# Designing a minibinder for a Friedmanniomyces protein

A proline juts from a loop between helices in a carboxymuconolactone decarboxylase-like domain-containing protein from Friedmanniomyces. That protein is our target, and a 77-residue minibinder gathers several nonpolar side chains around the proline. All structures and binding effects here, however plausible, are computed rather than measured.

The target: MATIQQSAEIGAHSRLPPRPRSELRPDQQAFHDYFHTTISEKAPHPGASERAGNTLFPTLAVLPKTGRTQVDMLALLEEETVGLPADARETASLVTTAFFKSAYVTHIHKMMAIKQKSLTEAQAEMLAQGRRPGDLNEGCEVAWEIAHHLLEVRGPLPQELWDRGNEKFGLEGMVGLVHYVSLLAWTSMGMNAADVPAPGSVE

The starting binder: MKRTRDEKRRIRRRLARRYRRRFRRAIERGDAARAHRLFSRYLDAHDAAGVPPSPLVMMFFVIGLEPMPDEELEELR

Backbone model:
């Protein structure tokens, strides 16, 4: 079954289904073109903009100025974050998306971690279920504890945990980690509010 | 430091351009197995260059990559 048509079916079952470009306001049309151009320039896969356009874009496009800042934040965060390894980033990402129970975003980040081999399949699956793997390396363990504190425990991060994160990732990596947790919380809540189903959960 | 970030950006762009046409052809043919093999080579090339792929590119690539059953992926090995 074609995955582009599957993503259209996924989006159609959400509260914010995809609309043709011609039905958008002019400011939303400008954001649509920016969104698709941005993906096309970065992604080596030509179907990526169409699939994201059917699922993610509608959740951003109702308020196109705000939605654009979310796309831009991801790009800027990627550019500015130094010292944060992919495995630690994906650990914190999965803690975050699983905490919010965002099936779509959790699926995407689980597959990212597995395909880039930043986490084992078993580790990624446990994190996606909201569970703590027992075999995380030191950096991933620190990332897990930081994300868990920010989301489950809440309140100020303990000095000891801040010091461990800063020692492991450096200041820019530590701040980047916190921003990744924030960005994925923002994204997860938006996808949940729009009730976007997980891939493969619609016929 | 700014130059180091610029070097990473240039490597990421070069590798993305190198694989884009081949990925496009695999998708146009409906050849999911080839698309997955090209993705693996793309990841290997980044590893060899010592520059991790962009998380943004990874996210949108995964969104765009056609699903393939685990059984079929194992058969590629």
């Amino acid at each position: 079954m074609a995955t582009i048509q599957q993503s259209a079916e996924i989006g159609a079952h959400s509260r914010l289904p995809p609309r043709p470009r011609s039905e958008l306001r002019p400011d939303q049309q400008a954001f649509h073109d920016y969104f698709h151009t941005t993906i096309s320039e970065k992604a080596p896969h030509p179907g990526a903009s169409e699939r994201a356009g059917n699922t993610l874009f509608p959740t951003l496009a109702v308020l196109p100025k705000t939605g654009r800042t979310q796309v831009d934040m991801l790009a800027l965060l990627e550019e500015e974050t130094v010292g944060l390894p992919a495995d630690a980033r994906e650990t914190a990402s999965l803690v975050t998306t699983a905490f919010f129970k965002s099936a779509y975003v959790t699926h995407i980040h689980k597959m990212m971690a597995i395909k880039q081999k930043s986490l084992t399949e078993a580790q990624a699956e446990m994190l996606a279920q909201g569970r703590r793997p027992g075999d995380l390396n030191e950096g991933c363990e620190v990332a897990w504890e930081i994300a868990h504190h920010l989301l489950e425990v809440r309140g100020p991060l303990p000095q000891e945990l801040w010091d461990r994160g800063n020692e492991k990732f450096g200041l820019e990596g530590m701040v980047g980690l916190v921003h990744y947790v924030s960005l994925l919380a923002w994204t997860s809540m938006g996808m949940n509010a729009a009730d976007v189903p997980a891939p493969g959960s619609v016929e | 430091m700014k130059r180091t970030r610029d070097e990473k950006r240039r490597i990421r762009r070069r590798l993305a351009r190198r694989y884009r046409r081949r990925f496009r052809r695999a998708i146009e043919r409906g050849d999911a197995a080839r698309a997955h093999r090209l993705f693996s080579r793309y990841l290997d090339a980044h590893d060899a260059a010592g520059v991790p792929p962009s998380p943004l590119v990874m996210m949108f690539f995964v969104i765009g990559l056609e699903p393939m059953p685990d059984e079929e992926l194992e058969e590629l090995r």

Each variant swaps binder residues in the parent, meaning the best design so far, and is compared with it.

1. Is a variant with Phe23 to Tyr and Asp70 to Ala worse at binding than the parent? Phe23 rests on the target's Pro44, while Asp70 has no lasting contact. No, it is predicted to be equivalent. Tyr23 also reaches the target's His45, to no evident benefit, and Ala70 stays unengaged. The parent stands.

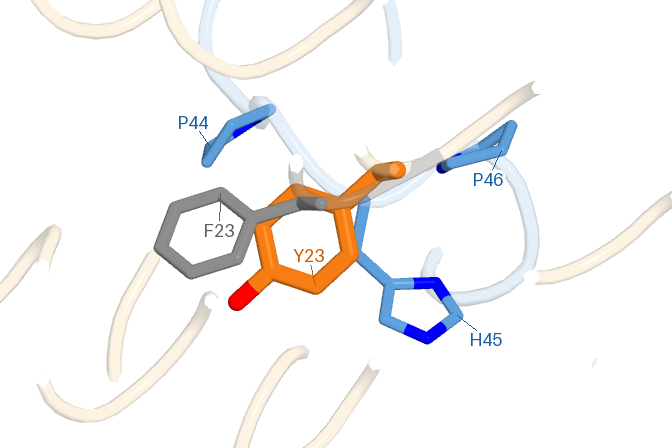
Phe23 to Tyr, with the old side chain gray, the new one orange, and target residues Pro44, His45 and Pro46 blue. Each close-up shows one of several predicted models, with close polar atoms joined by dashes; the description keeps to bonds found in a majority of the models.

2. Do Ile63 to Lys and Glu66 to Leu improve recognition? Ile63 lies against the target's Arg51, Ala52 and Ile108, and Glu66 touches Thr3 and pairs with Arg51. No, predicted recognition worsens, and both are dropped. The variant cannot be placed reliably, so burial of lysine's charge is only a possible cause.

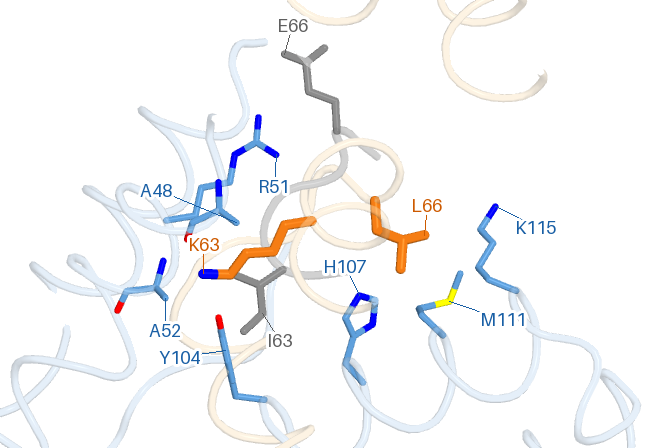
Ile63 to Lys and Glu66 to Leu, laid onto the parent's pose near target Arg51, Ala52 and Tyr104.

3. Do Val62 to Trp and Pro67 to Ser hurt binding? Val62 nestles among the target's Ile108, Met111 and Met112, and Pro67 meets Thr3. Yes, modelled binding suffers, so the parent stays. No dependable pose emerges, though tryptophan may be too bulky for valine's niche.

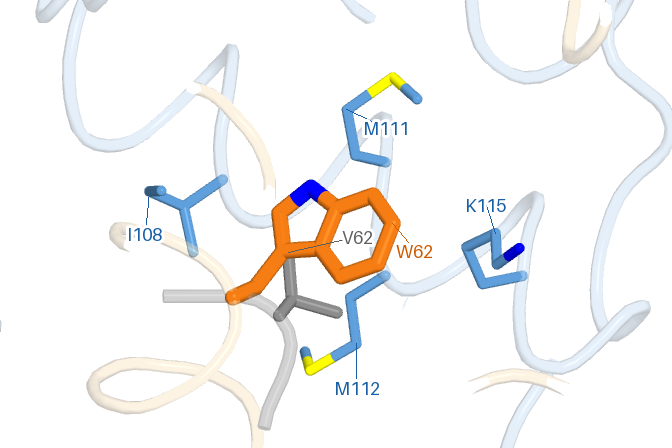
Val62 to Trp beside target Ile108, Met111, Met112 and Lys115.

4. Leu43, in the binder's second helix, leans on the target's Gln116. Is the Leu43 to Val variant a worse binder? No, it is predicted to be better, and becomes the parent. Val43 keeps that contact, and binder Ala16 now meets target Pro44. The smaller side chain may let the helices settle differently.

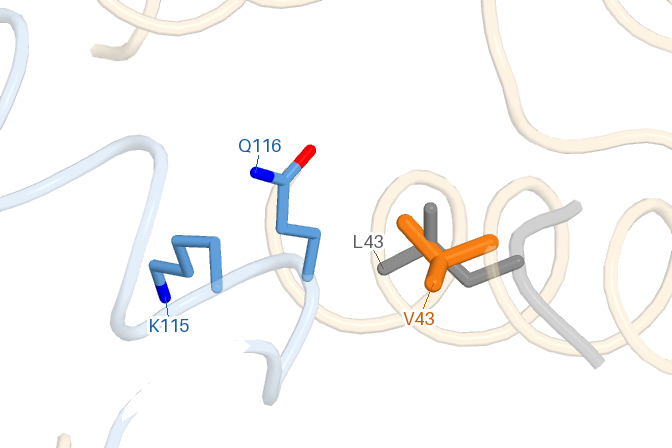
Leu43 to Val beside target Lys115 and Gln116.

5. Do Arg24 to Ser and Ile63 to Trp improve recognition? Arg24 touches the target's Pro46, and Ile63 its Ala52 and Ile108. No, computed recognition is about the same, and neither is kept. Ser24 hydrogen-bonds to the target's Pro44 backbone, while Trp63 extends to Leu56 and Tyr104. Position 63 apparently has room for a large ring.

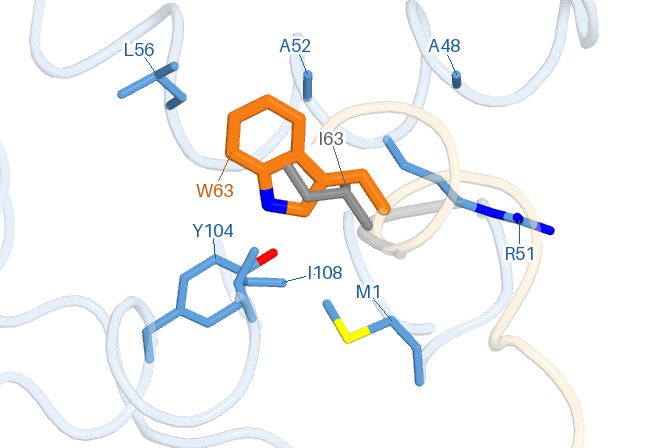
Ile63 to Trp among target Arg51, Ala52, Leu56, Tyr104 and Ile108.

6. Do Arg9 to Leu and Pro67 to Asp hurt binding? Arg9 has no steady partner, and Pro67 now only grazes the target's Gln6. No, they help greatly in the prediction, and both carry forward. The binder shifts, with Leu9 against the target's Glu79 and Val82, and Asp67 touching Thr3 and forming a salt bridge with Arg51. Nonpolar packing, charge pairing or both could be responsible.

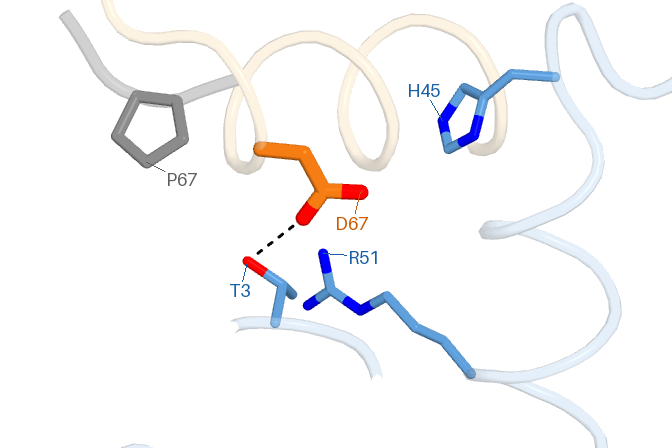
Pro67 to Asp near target Thr3, His45 and Arg51, with the old binder laid onto the new pose.

7. Is a variant with Leu9 to Glu and Arg24 to Lys worse at binding? Leu9 covers the target's Glu79 and Val82, while Arg24 hydrogen-bonds to its backbone at Ser40, Ala43 and Pro44. Yes, it is predicted to be far worse, and is discarded. Glu9 hardly reaches the target, perhaps repelled by Glu79, and Lys24 trades those bonds for contact with Pro46.

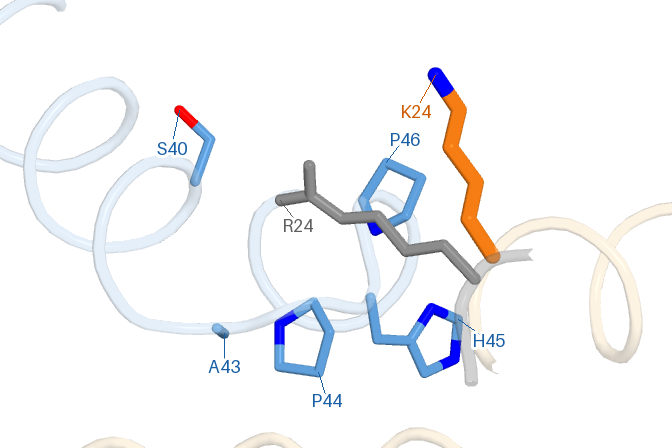
Arg24 to Lys beside target Ser40 and Ala43 through Pro46.

8. Do Arg12 to Gln and Pro55 to Leu improve recognition? Arg12 bonds to the target's Glu78 backbone and touches Val82; Pro55 sits against Glu78 and Arg89. No, modelled recognition worsens, and the parent remains. Gln12 loses the hydrogen bond, although Leu55 adds target His109, Met112 and Tyr180. Proline's rigidity at the start of the third helix may matter more than reach.

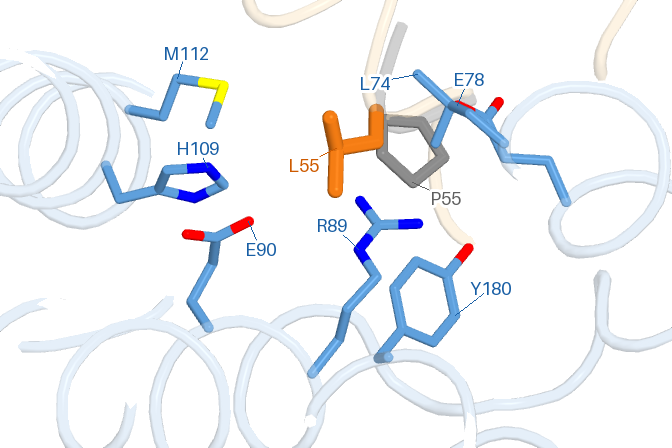
Pro55 to Leu among target Glu78, Arg89, His109, Met112 and Tyr180.

9. Do Phe39 to Trp and Met58 to Ile hurt binding? Phe39 contacts the target's Lys115, and Met58 its Met112 and Gln116. No, predicted binding is essentially unchanged, and neither is adopted. Trp39 adds target Pro44 and a bond to the Lys115 backbone, while Ile58 keeps methionine's partners. Losses elsewhere may offset the gains.

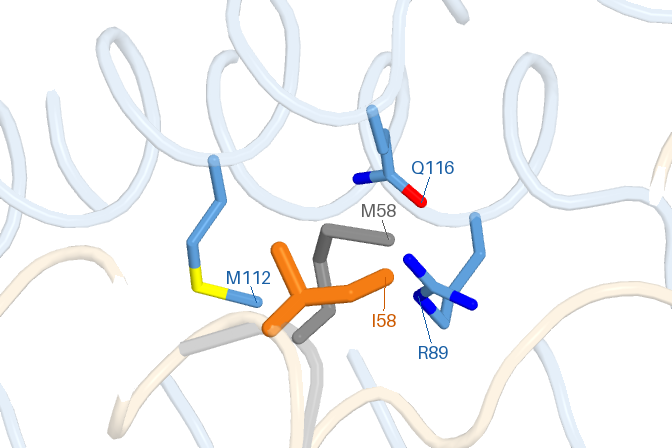
Met58 to Ile near target Arg89, Met112 and Gln116.

10. Is a variant with Leu9 to Ser and Ser40 to Tyr a poorer binder? Leu9 rests on the target's Glu79 and Val82, and binder Ser40 brushes its Lys117. Yes, it is expected to be worse, and is set aside. Tyr40 finds target Lys115, but binder positions 8, 9 and 12 all lose Val82. Serine is probably too small and polar for that patch.

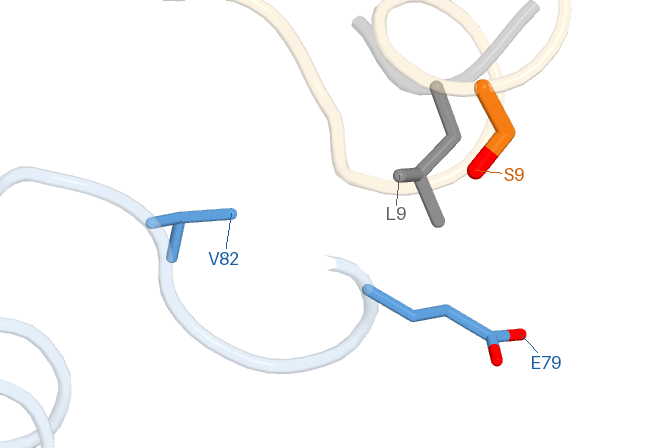
Leu9 to Ser beside target Glu79 and Val82.

11. Do Arg5 to Glu and Lys8 to Tyr improve recognition? Both old residues touch the target's Val82, and Arg5 also meets Glu80 and pairs with Glu172. No, computed recognition worsens sharply, so neither stays. Tyr8 lies on target Val82 and Gly83, but Glu5 loses the salt bridge and makes little contact. This acidic surface likely repels it.

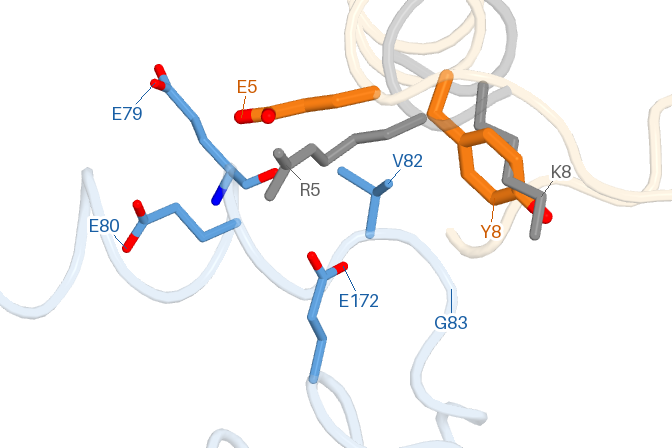
Arg5 to Glu and Lys8 to Tyr near target Glu79, Glu80, Val82, Gly83 and Glu172.

12. The backbone of binder Gly64 hydrogen-bonds to the target's His45. Does Gly64 to Gln hurt binding? No, modelled binding hardly moves, and glycine stays. Gln64 touches target His45 and bonds to Arg51, but binder Arg24 loses its bonds to the target's backbone, possibly cancelling the benefit.

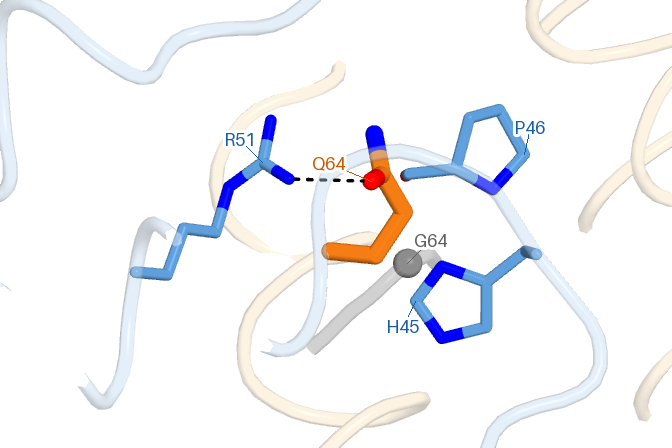
Gly64 to Gln beside target His45, Pro46 and Arg51.

13. Is a variant with Val43 to Lys and Pro55 to Gln worse at binding? Val43 touches the target's Gln116, and Pro55 its Glu78 and Arg89. Yes, it is predicted to be far worse, and is dropped. Gln55 gains hydrogen bonds to target Glu90 and His109, but Lys43 sits against target Lys117, and binder Arg12 nears target Arg89. Like charges, or the missing proline, may explain the decline.

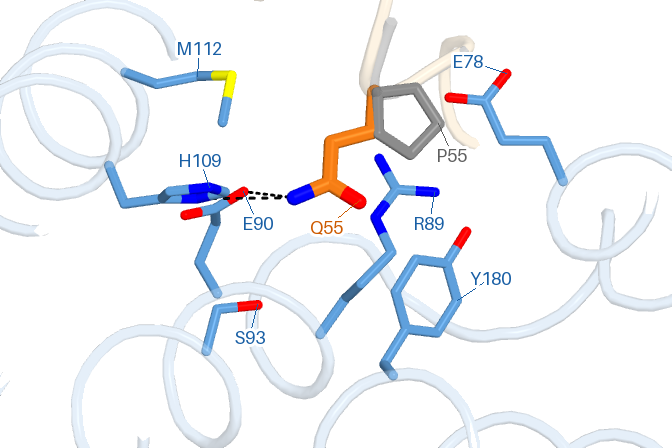
Pro55 to Gln among target Glu78, Arg89, Glu90 and His109.

14. Do Met58 to Val and Phe60 to Leu improve recognition? Met58 meets the target's Met112 and Gln116, and Phe60 its Ile39, Ala43, Pro44 and Ala48. Yes, predicted recognition improves, giving a new parent. Val58 keeps the same partners, while Leu60 exchanges target Ala48 for Lys42. Smaller nonpolar side chains may fit more comfortably, though the contacts explain little.

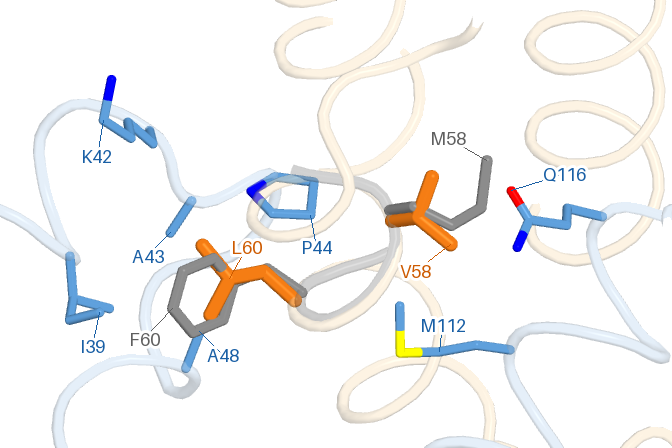
Met58 to Val and Phe60 to Leu with target Ile39, Lys42, Pro44, Met112 and Gln116.

15. Asp44, in the binder's second helix, has no persistent target contact. Does Asp44 to Glu hurt binding? No, computed binding is essentially unchanged. Glu44 carries the same charge and likewise finds no partner, and the parent is retained.

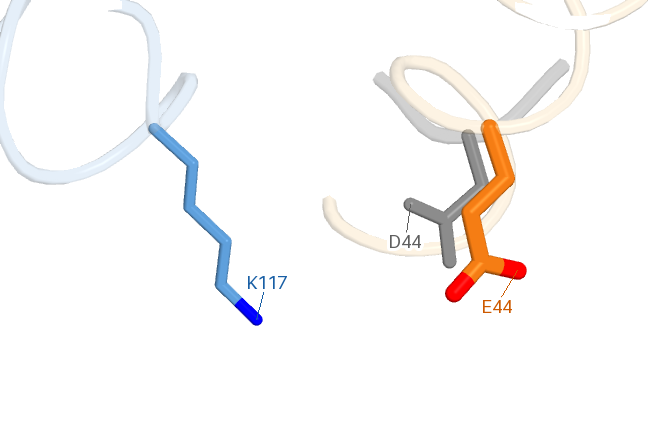
Asp44 to Glu near target Lys117.

16. Is a variant with Phe23 to Ile and Glu66 to Met a worse binder? Phe23 rests on the target's Pro44, and Glu66 now hydrogen-bonds to its His107. No, it is predicted to be better, and both swaps are kept. Ile23 holds on to Pro44, while Met66 settles among target Ser7, Ile10, Arg51 and Tyr104. A flexible nonpolar chain plausibly suits that spot, though either swap could contribute.

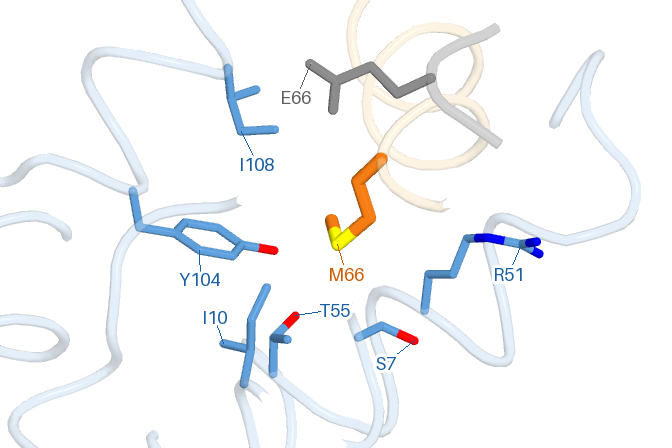
Glu66 to Met near target Ser7, Ile10, Arg51 and Tyr104, with the old binder laid onto the new pose.

17. Pro52, in a binder loop, skims the target's Val82 and Leu84 through Ala86. Does Pro52 to Glu improve recognition? No, modelled recognition is unaffected, and proline stays. Glu52 lies against target Pro85 and Ala86 and bonds to the latter's backbone, perhaps merely replacing a bond to water.

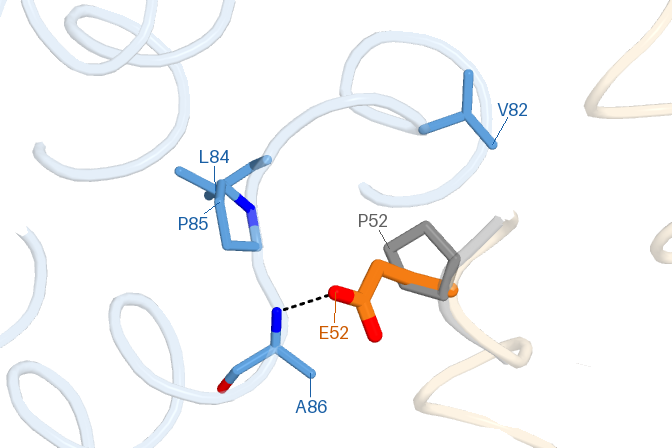
Pro52 to Glu beside target Val82, Leu84, Pro85 and Ala86.

The best design overall is variant 16, predicted to bind far better than the start. It carries Leu9, Ile23, Val43, Val58, Leu60, Met66 and Asp67.

Its sequence: MKRTRDEKLRIRRRLARRYRRRIRRAIERGDAARAHRLFSRYVDAHDAAGVPPSPLVVMLFVIGLMDMPDEELEELR

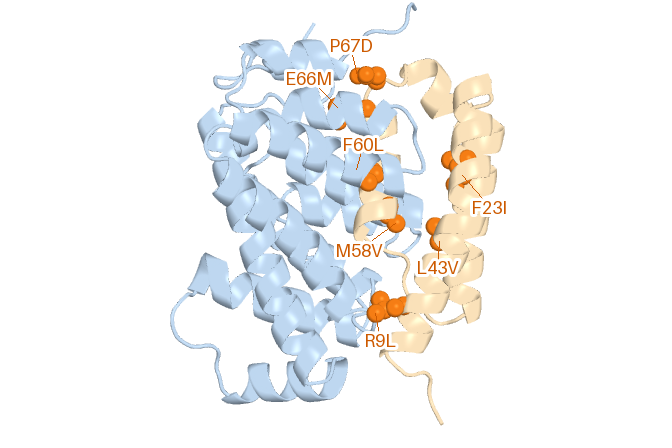
The final complex, with the target pale blue, the binder pale orange, and side chains that differ from the start as orange spheres.

So what does this target want? The predictions favor a nonpolar third helix, with Val58, Met59 and Val62 on the target's Met112, Leu60 by its Ile39, and Ile63 between its Ala52 and Ile108. Just beyond, Met66 and an acidic Asp67 flank the target's Arg51. In the first helix, they favor a positive residue at 5 near the target's glutamates, leucine at 9 over its Val82, and Ile23 and Arg24 along its Pro44 loop. In the second, compact valine suits position 43, the only gain traced to a single swap.

The predictions disfavor variants with acids at binder positions 5 or 9, serine at 9, lysine at 43 or 63, tryptophan at 62, or a replacement for Pro55. Each came with another swap, so the individual blame is inferred. Extra contacts alone do not ensure better predicted binding: charge and fit seem to count for more.